# Refining a minibinder against a Ruminococcus DUF1273 protein

The target was a DUF1273 family protein from Ruminococcus, or possibly one domain of it. Its binding site was made largely of loops and was rich in basic residues, including Arg11, Arg82, Lys110, Arg114 and Arg137.

Target sequence: MVRSICFTGHRHIVRTELPALLKELRRVLETAIPQGFVDFYAGGALGWDTYCAQTVLDLREEYPCIALHLVLPCSRGEQTARWTEAQKAAYDCIFREADSCEFVSEEYTKSCMRLRNQRLVELADCCICYCSDPAGRSGTAQTVRMAKQKGIPVINLVK

Starting design, a helical minibinder of 69 residues: GKSRSERIDEYVEKFRKKHPEVAEEFAKKGLEEELEEFADDFFDDYEGSDDEEAIEEMVEKLLALLREQ

Structure prediction before any mutation:
Amino acid sequence: MVRSICFTGHRHIVRTELPALLKELRRVLETAIPQGFVDFYAGGALGWDTYCAQTVLDLREEYPCIALHLVLPCSRGEQTARWTEAQKAAYDCIFREADSCEFVSEEYTKSCMRLRNQRLVELADCCICYCSDPAGRSGTAQTVRMAKQKGIPVINLVK
Amino acid sequence: GKSRSERIDEYVEKFRKKHPEVAEEFAKKGLEEELEEFADDFFDDYEGSDDEEAIEEMVEKLLALLREQ
């Protein structure tokens, strides 16, 4: 049976924790792929979203059956408007390499980030997250709560 | 409607007007760039619907960041 995973997580990740975190992310994905998780959905944001997308693209070299799907909140111009050139370049690489892409909105709206997060959960059979504030008010925390309300497994890689 | 950049600028402006002492502390420590980056990331990730609530939650997190410096 073919299954899907969505990613949600903070833009900021403590730099000293990042190598161990990415190693654990890779391990979790490698465990999931033989269980039939082959469709991976990422939201295009900085931080967790970017690292997860890059990890899926790396793994696709070893597991050609898996696919990266982007669910983007709005146009590139709006989403990346304040990003550095390096961050825009990473986005462009991920966008070019992804197997599919959908936009929840062509234009930025106040709700487009929330709608993108809702769409990610709608598409997923499991959520892998980096959420330090699961009871908090971040879009990440709300997305985790949406996943729990849907009744799908949530794997949070925050220690 | 307003662009994403314009909305973030509005939130940052409201924060600076309401809590100038927090912004001044970051500037004194040479952390103005870190403040701007954190504010952009926070408002990009914020789910709440109330501008005042968003600003107060950001202030709480900024004060925690200052204690770690």

All structures and effects described here came from computation, and none was measured in an experiment. Each new design was made from, and compared with, the best one so far, called the working design.

## Helix 1, helix 3 and the loop that follows

The first design carried S5D. In helix 1 of the binder, Ser5 had rested against target Arg82 and hydrogen-bonded to it through both side chain and backbone. Predicted binding was weaker. An aspartate beside an arginine looks attractive, but the complex could not be modelled reliably, so the cause remained unknown.

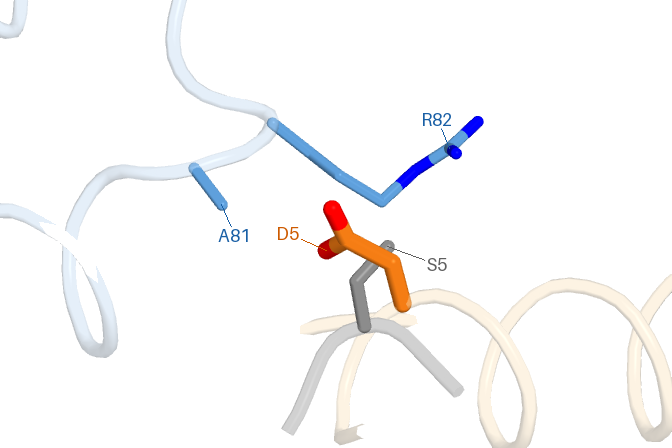
S5D near target Ala81 and Arg82, with the old side chain in gray, the new one in orange and target residues in blue. Dashes in these pictures mark polar contacts in a single prediction; the discussion ignores those that don't recur across predictions.

D44L changed a helix 3 aspartate that formed a salt bridge with target Arg11. The design ranked about the same and was not kept. Leucine lay against Arg11 instead, so contact with the arginine's nonpolar stem may have made up for the lost charge pair.

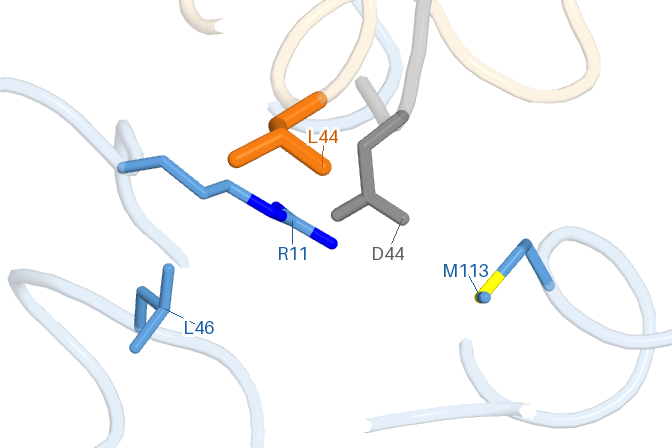
D44L with target Arg11, Leu46 and Met113.

D9V+E47F+E57K replaced three acids. Binder Asp9 had paired with target Arg82, Glu47 in the loop after helix 3 with target Arg114, and Glu57 in helix 4 with target Arg137. The predicted effect was negative, and no trustworthy pose emerged. Removing so much negative charge opposite a basic surface was a plausible cause, though no single mutation could be blamed.

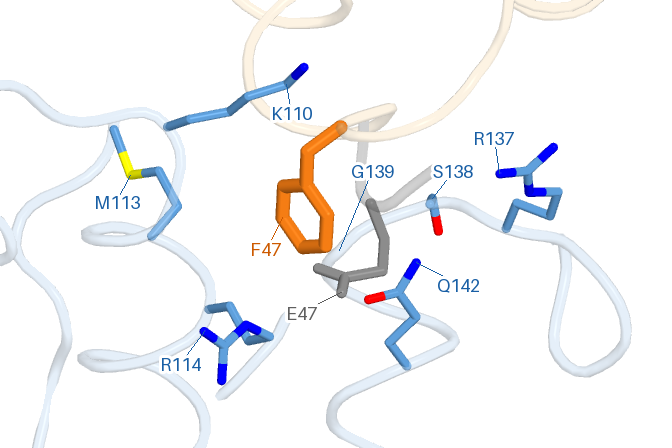
E47F among target Lys110, Met113, Arg114, Arg137 and Gln142.

G48D added a side chain to the same loop, where glycine had only grazed target Arg137. Predicted binding was much stronger, and this became the working design. Asp48 settled against target Arg114, while binder Glu47 gave up its packing there and hydrogen-bonded to target Tyr108. Binder Tyr46 also gained contact with target Ser138. The extra carboxylate probably suited the basic patch, and replacing a flexible glycine may have steadied the loop.

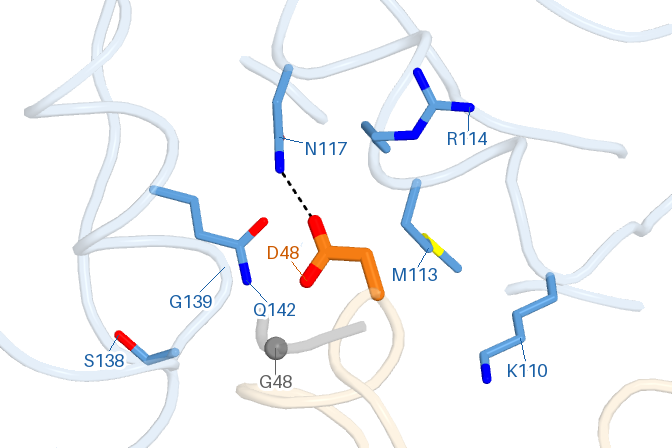
G48D near target Lys110, Arg114 and Gln142, with the old binder superimposed on the new pose.

Next came E37Q+D40E+S49L. In helix 3, Glu37 had no stable partner and Asp40 formed a salt bridge with target Arg82, while Ser49 in the loop hydrogen-bonded to the backbone of target Arg137. The combination was predicted to improve binding, and all three mutations entered the working design.

Gln37 lightly brushed target Leu46 and Gln87, the longer Glu40 lay along target Arg82 and hydrogen-bonded to Trp83, and Leu49 rested on target Arg137. Binder Glu36 now supplied a salt bridge to Arg82. Greater reach and added nonpolar contact may both have helped, but the contributions could not be separated.

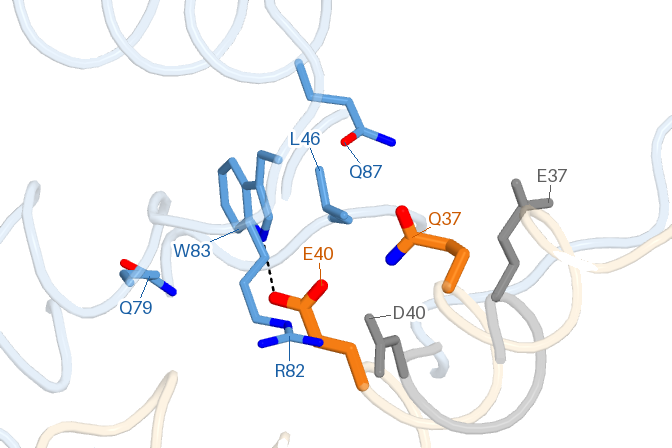
D40E and E37Q with target Leu46, Arg82, Trp83 and Gln87.

## Residues near Arg137, Arg82 and Arg11 of the target

E57K alone reversed the charge of a helix 4 residue that, in the working design, had no lasting contact with the target. It was a far poorer predicted binder. Lys57 found no partner either, and the binder lost hydrogen bonds from Glu40 to target Trp83 and from Asp45 to target Gly139. Direct contacts at position 57 did not explain the drop, but a positive charge near target Arg137 may have been repulsive even at a distance.

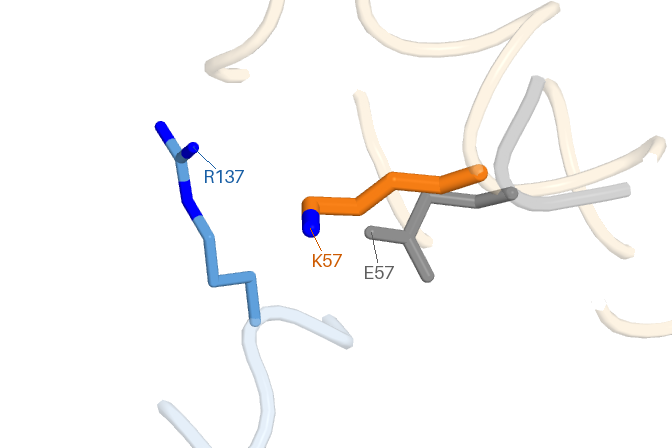
E57K and target Arg137.

S5D was then tried on the current working design, where Ser5 still leaned on and hydrogen-bonded to target Arg82. The design ranked worse. Asp5 kept the backbone hydrogen bond and formed a salt bridge with Arg82. Binder Asp9 and Glu36 already lay near that arginine, so another acid may have crowded like charges together. A new salt bridge was no guarantee of a gain.

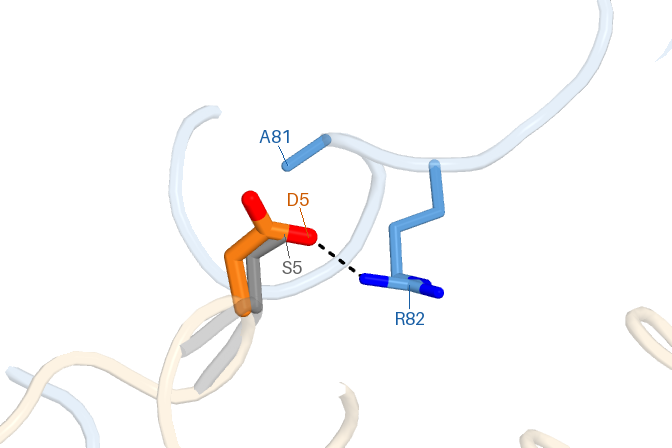
S5D beside target Ala81 and Arg82.

D45E lengthened a helix 3 acid that paired with target Arg11 and hydrogen-bonded to target His10, Gly139 and Thr140. The predicted effect was positive, and the mutation joined the working design. Glu45 kept the Arg11 salt bridge, the backbone bond to Gly139 and a hydrogen bond to Thr140, while binder Glu57 regained its salt bridge with target Arg137. Although Glu45 made fewer hydrogen bonds, its extra methylene may have let the carboxylate reach its partners with less strain.

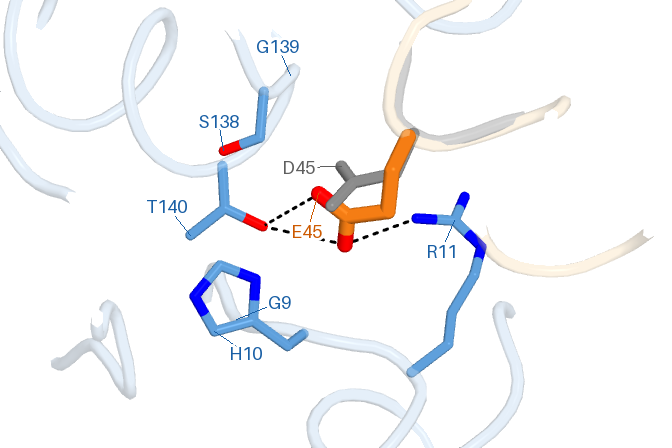
D45E among target His10, Arg11, Gly139 and Thr140.

## The binder's N-terminus and the loop at position 47

R4H altered the start of helix 1, where Arg4 lay against target Glu78 and Tyr108 and hydrogen-bonded to the backbone of target Glu78 and Gln79. The mutation was predicted to impair binding. His4 kept the Glu78 and Tyr108 contacts but lost the bond to Gln79. Farther away, binder Glu45 lost its salt bridge with target Arg11. Histidine, shorter and mostly uncharged, probably could not reproduce arginine's reach.

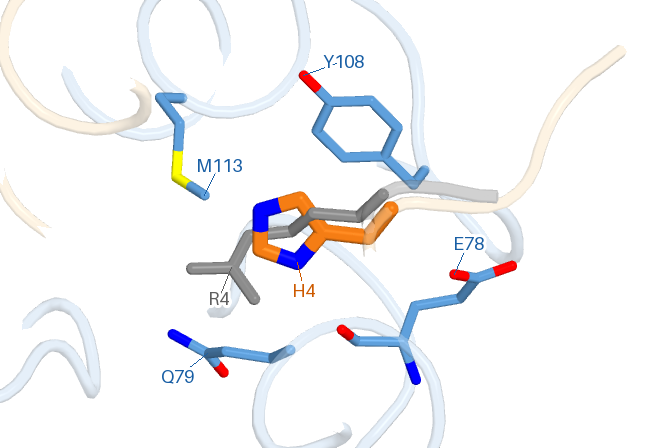
R4H with target Glu78, Gln79 and Tyr108.

K2V replaced a lysine near the N-terminus that only skimmed target Tyr108. Predicted binding was essentially unchanged, so Lys2 stayed. Valine made equally little contact, as might be expected at the rim of an interface.

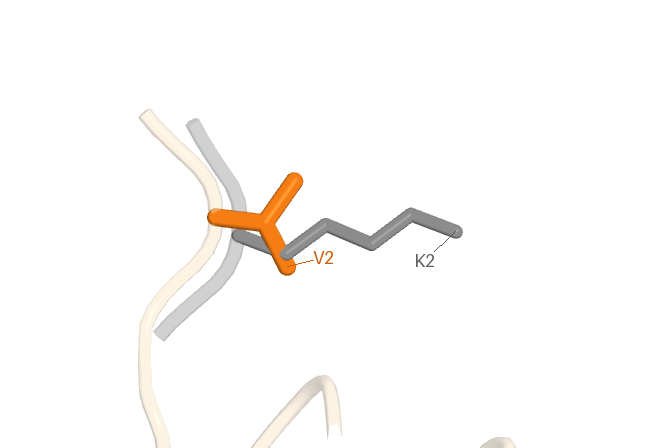
K2V, with no target residue close enough to be drawn.

S5A+D41A+E47Y touched three regions. Binder Ser5 had hydrogen-bonded to target Arg82, and Asp41 had rested on target Arg11. Binder Glu47 by now lay along target Lys110, Ser111 and Met113, with hydrogen bonds to the target backbone from Cys112 to Arg114. The predicted effect was neutral, and the working design was retained.

Both alanines still touched their arginines, though Ala5 made no hydrogen bonds. Tyr47 fitted against target Met113, Arg114, Gly139 and Gln142 and hydrogen-bonded to Gln142. New packing may have offset lost polar contacts.

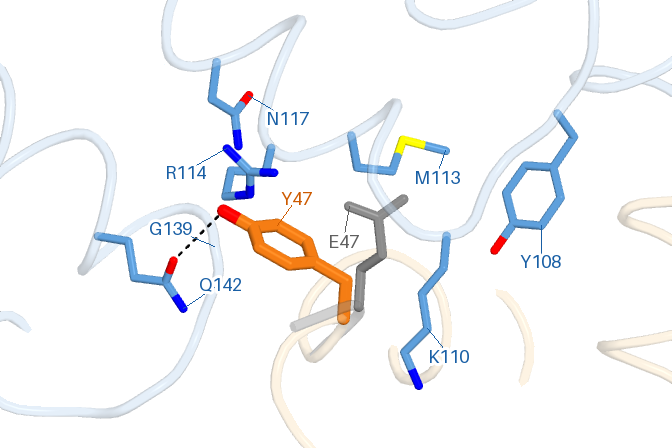
E47Y with target Met113, Arg114, Gly139 and Gln142.

In R4H+V12I+L65Y, the loss of Arg4 and its contacts with target Glu78, Gln79 and Tyr108 was joined by two peripheral mutations. Binder Val12 had no regular partner, and Leu65 in helix 4 just brushed target His12. Predicted binding was weaker. Ile12 scarcely reached target Arg82, Tyr65 made no lasting contact, and His4 again missed Gln79. Since R4H alone had ranked worse, it could have accounted for the result.

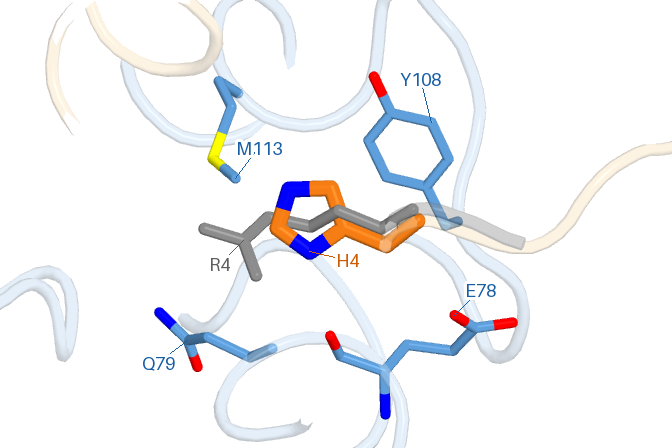
R4H near target Glu78, Gln79, Tyr108 and Met113.

E47Y was also tested by itself, removing the glutamate that bonded to the target backbone from Cys112 to Arg114. The design ranked level with the working design and was not adopted. Tyrosine again lay against target Met113, Arg114, Gly139 and Gln142, while the salt bridges from binder Asp48 to Arg114 and from Glu57 to Arg137 disappeared. This looked like an even exchange of polar contacts for aromatic packing.

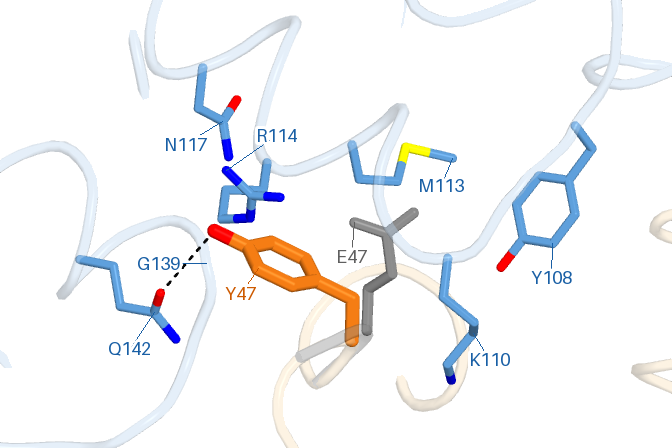
E47Y among target Lys110, Met113, Arg114, Gly139 and Gln142.

## Helix 3 and the Glu78 edge of the target

Q37K put a positive charge in helix 3, where Gln37 had come to hydrogen-bond with target Gln87. This design was a poorer predicted binder. Lys37 had no stable partner, and neighboring Glu36 lost its salt bridge to target Arg82, although binder Glu40 gained one. The missing hydrogen bond and the added charge near a basic surface were both plausible causes.

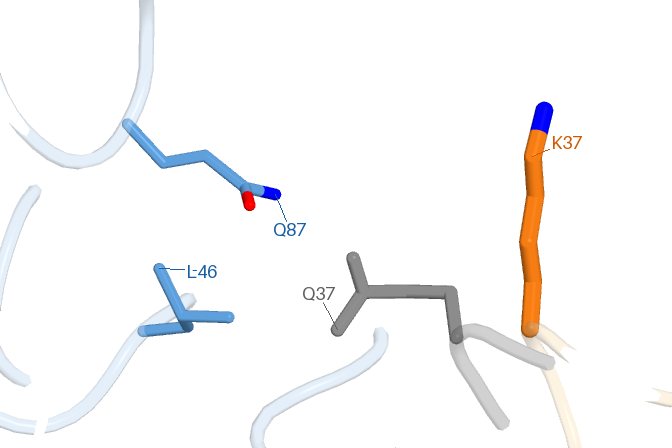
Q37K with target Leu46 and Gln87.

R4Y placed an aromatic ring where binder Arg4 had bonded to the backbone of target Glu78 and Gln79. Predicted binding was much weaker. Tyr4 touched target Glu78, Tyr108 and Met113, but only its own backbone still formed a hydrogen bond. Together with R4H, this suggested that the position needed a long, positively charged hydrogen-bond donor, for which ring packing was no substitute.

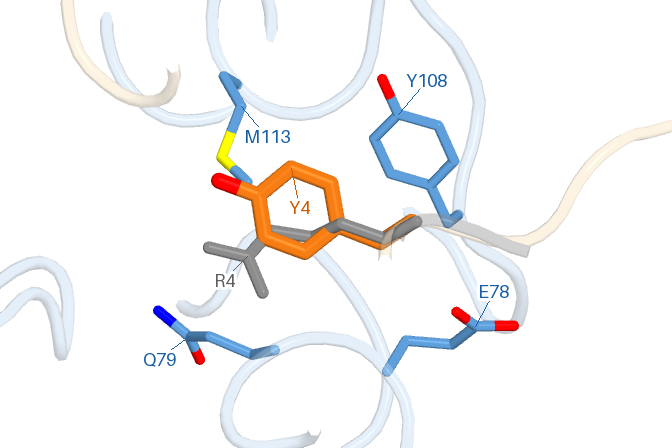
R4Y with target Glu78, Gln79, Tyr108 and Met113.

F38M exchanged a helix 3 phenylalanine that leaned on target His12. The predicted effect was negative. Met38 did not hold that contact, and binder Glu45 lost its salt bridge with target Arg11. A rigid ring probably fitted the histidine better than a flexible chain, and may also have supported the helix.

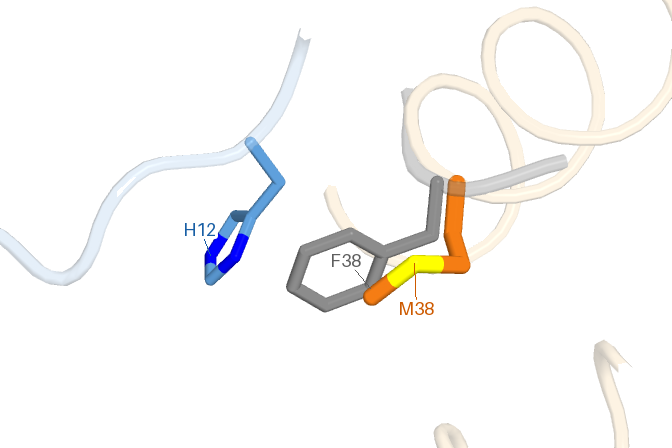
F38M and target His12.

R4H+S5A+E32D changed binder Arg4 and Ser5, which held target Glu78, Gln79 and Arg82, along with Glu32, which had no steady partner. The design ranked worse. His4 lacked the Gln79 bond, Ala5 merely rested on Arg82, and Asp32 stayed out of contact. The result resembled R4H alone and said little about the other two mutations.

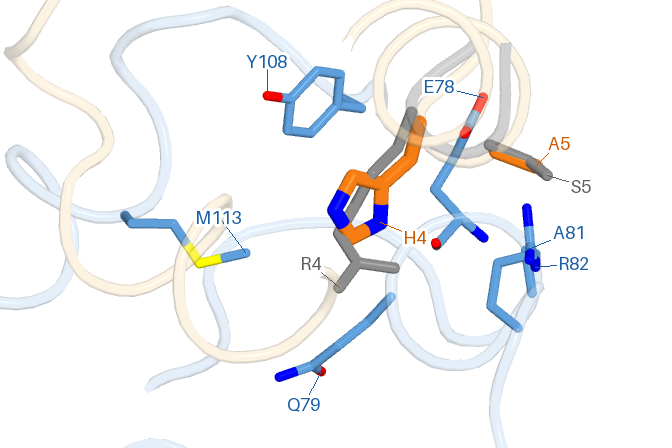
R4H and S5A with target Glu78, Gln79, Arg82 and Tyr108.

## The acids of helix 3

E40D+E45D+K61E restored two original aspartates and reversed a charge in helix 4. Binder Glu40 had contacted target Arg82 and Trp83, Glu45 had engaged target Arg11, Gly139 and Thr140, and Lys61 had grazed target Asp133. The combination was predicted to impair binding severely.

Asp40 paired with Arg82 but lost Trp83, Asp45 recovered much of its earlier network, and Glu61 had no steady contact. Undoing D45E probably contributed, since that mutation had helped on its own, but the rest of the loss could not be apportioned.

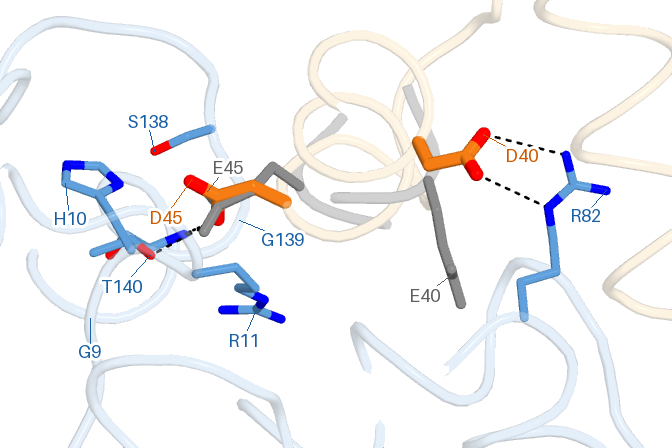
E45D and E40D with target His10, Arg11, Arg82 and Thr140.

E45S removed the carboxylate that linked the binder to target Arg11 and Thr140. The design ranked far worse. Ser45 touched target Ser138 and hydrogen-bonded to the Gly139 backbone. Binder Asp41 took up a salt bridge with Arg11, while binder Glu47 lost bonds to the backbone of target Cys112 and Met113. Serine apparently lacked both the charge and the length to span this part of the site.

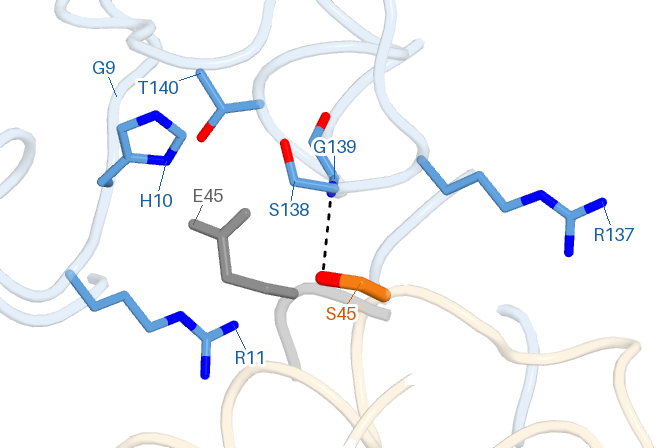
E45S among target Arg11, Ser138, Gly139 and Thr140.

## What the target favored

The best design overall carried E37Q+D40E+D45E+G48D+S49L. It had a confidently modelled interface, and its predicted binding was much stronger than that of the starting design.

Final sequence: GKSRSERIDEYVEKFRKKHPEVAEEFAKKGLEEELEQFAEDFFDEYEDLDDEEAIEEMVEKLLALLREQ

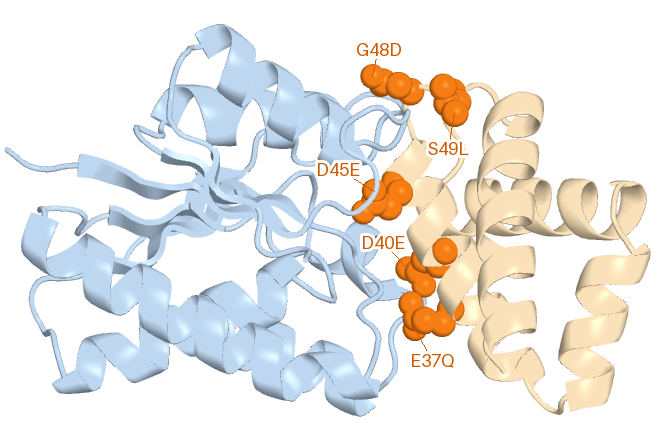
The final complex, with the target in pale blue, the binder in pale orange and side chains that differ from the start as orange spheres.

The predictions favored well-placed acids against this basic site. Binder position 45 did best with glutamate, linking target Arg11 to Gly139 and Thr140. Position 48 favored aspartate over glycine, and in the final model it paired with target Arg114 and hydrogen-bonded to Gln142. Position 57 favored glutamate over lysine near target Arg137.

Other positions called for different chemistry: arginine at 4 for the target backbone at Glu78 and Gln79, an aromatic ring at 38 for target His12, and a neutral amide at 37 for target Gln87. Binder Glu40 and Leu49 fitted against target arginines, but were favored only as part of a group. Positions 2, 44 and 47 tolerated valine, leucine and tyrosine, respectively, without a predicted gain.

The predictions argued against lysine at binder positions 37 and 57, histidine or tyrosine at 4, methionine at 38 and a short, uncharged side chain at 45. They also disfavored aspartate at 5, where target Arg82 already had acidic partners.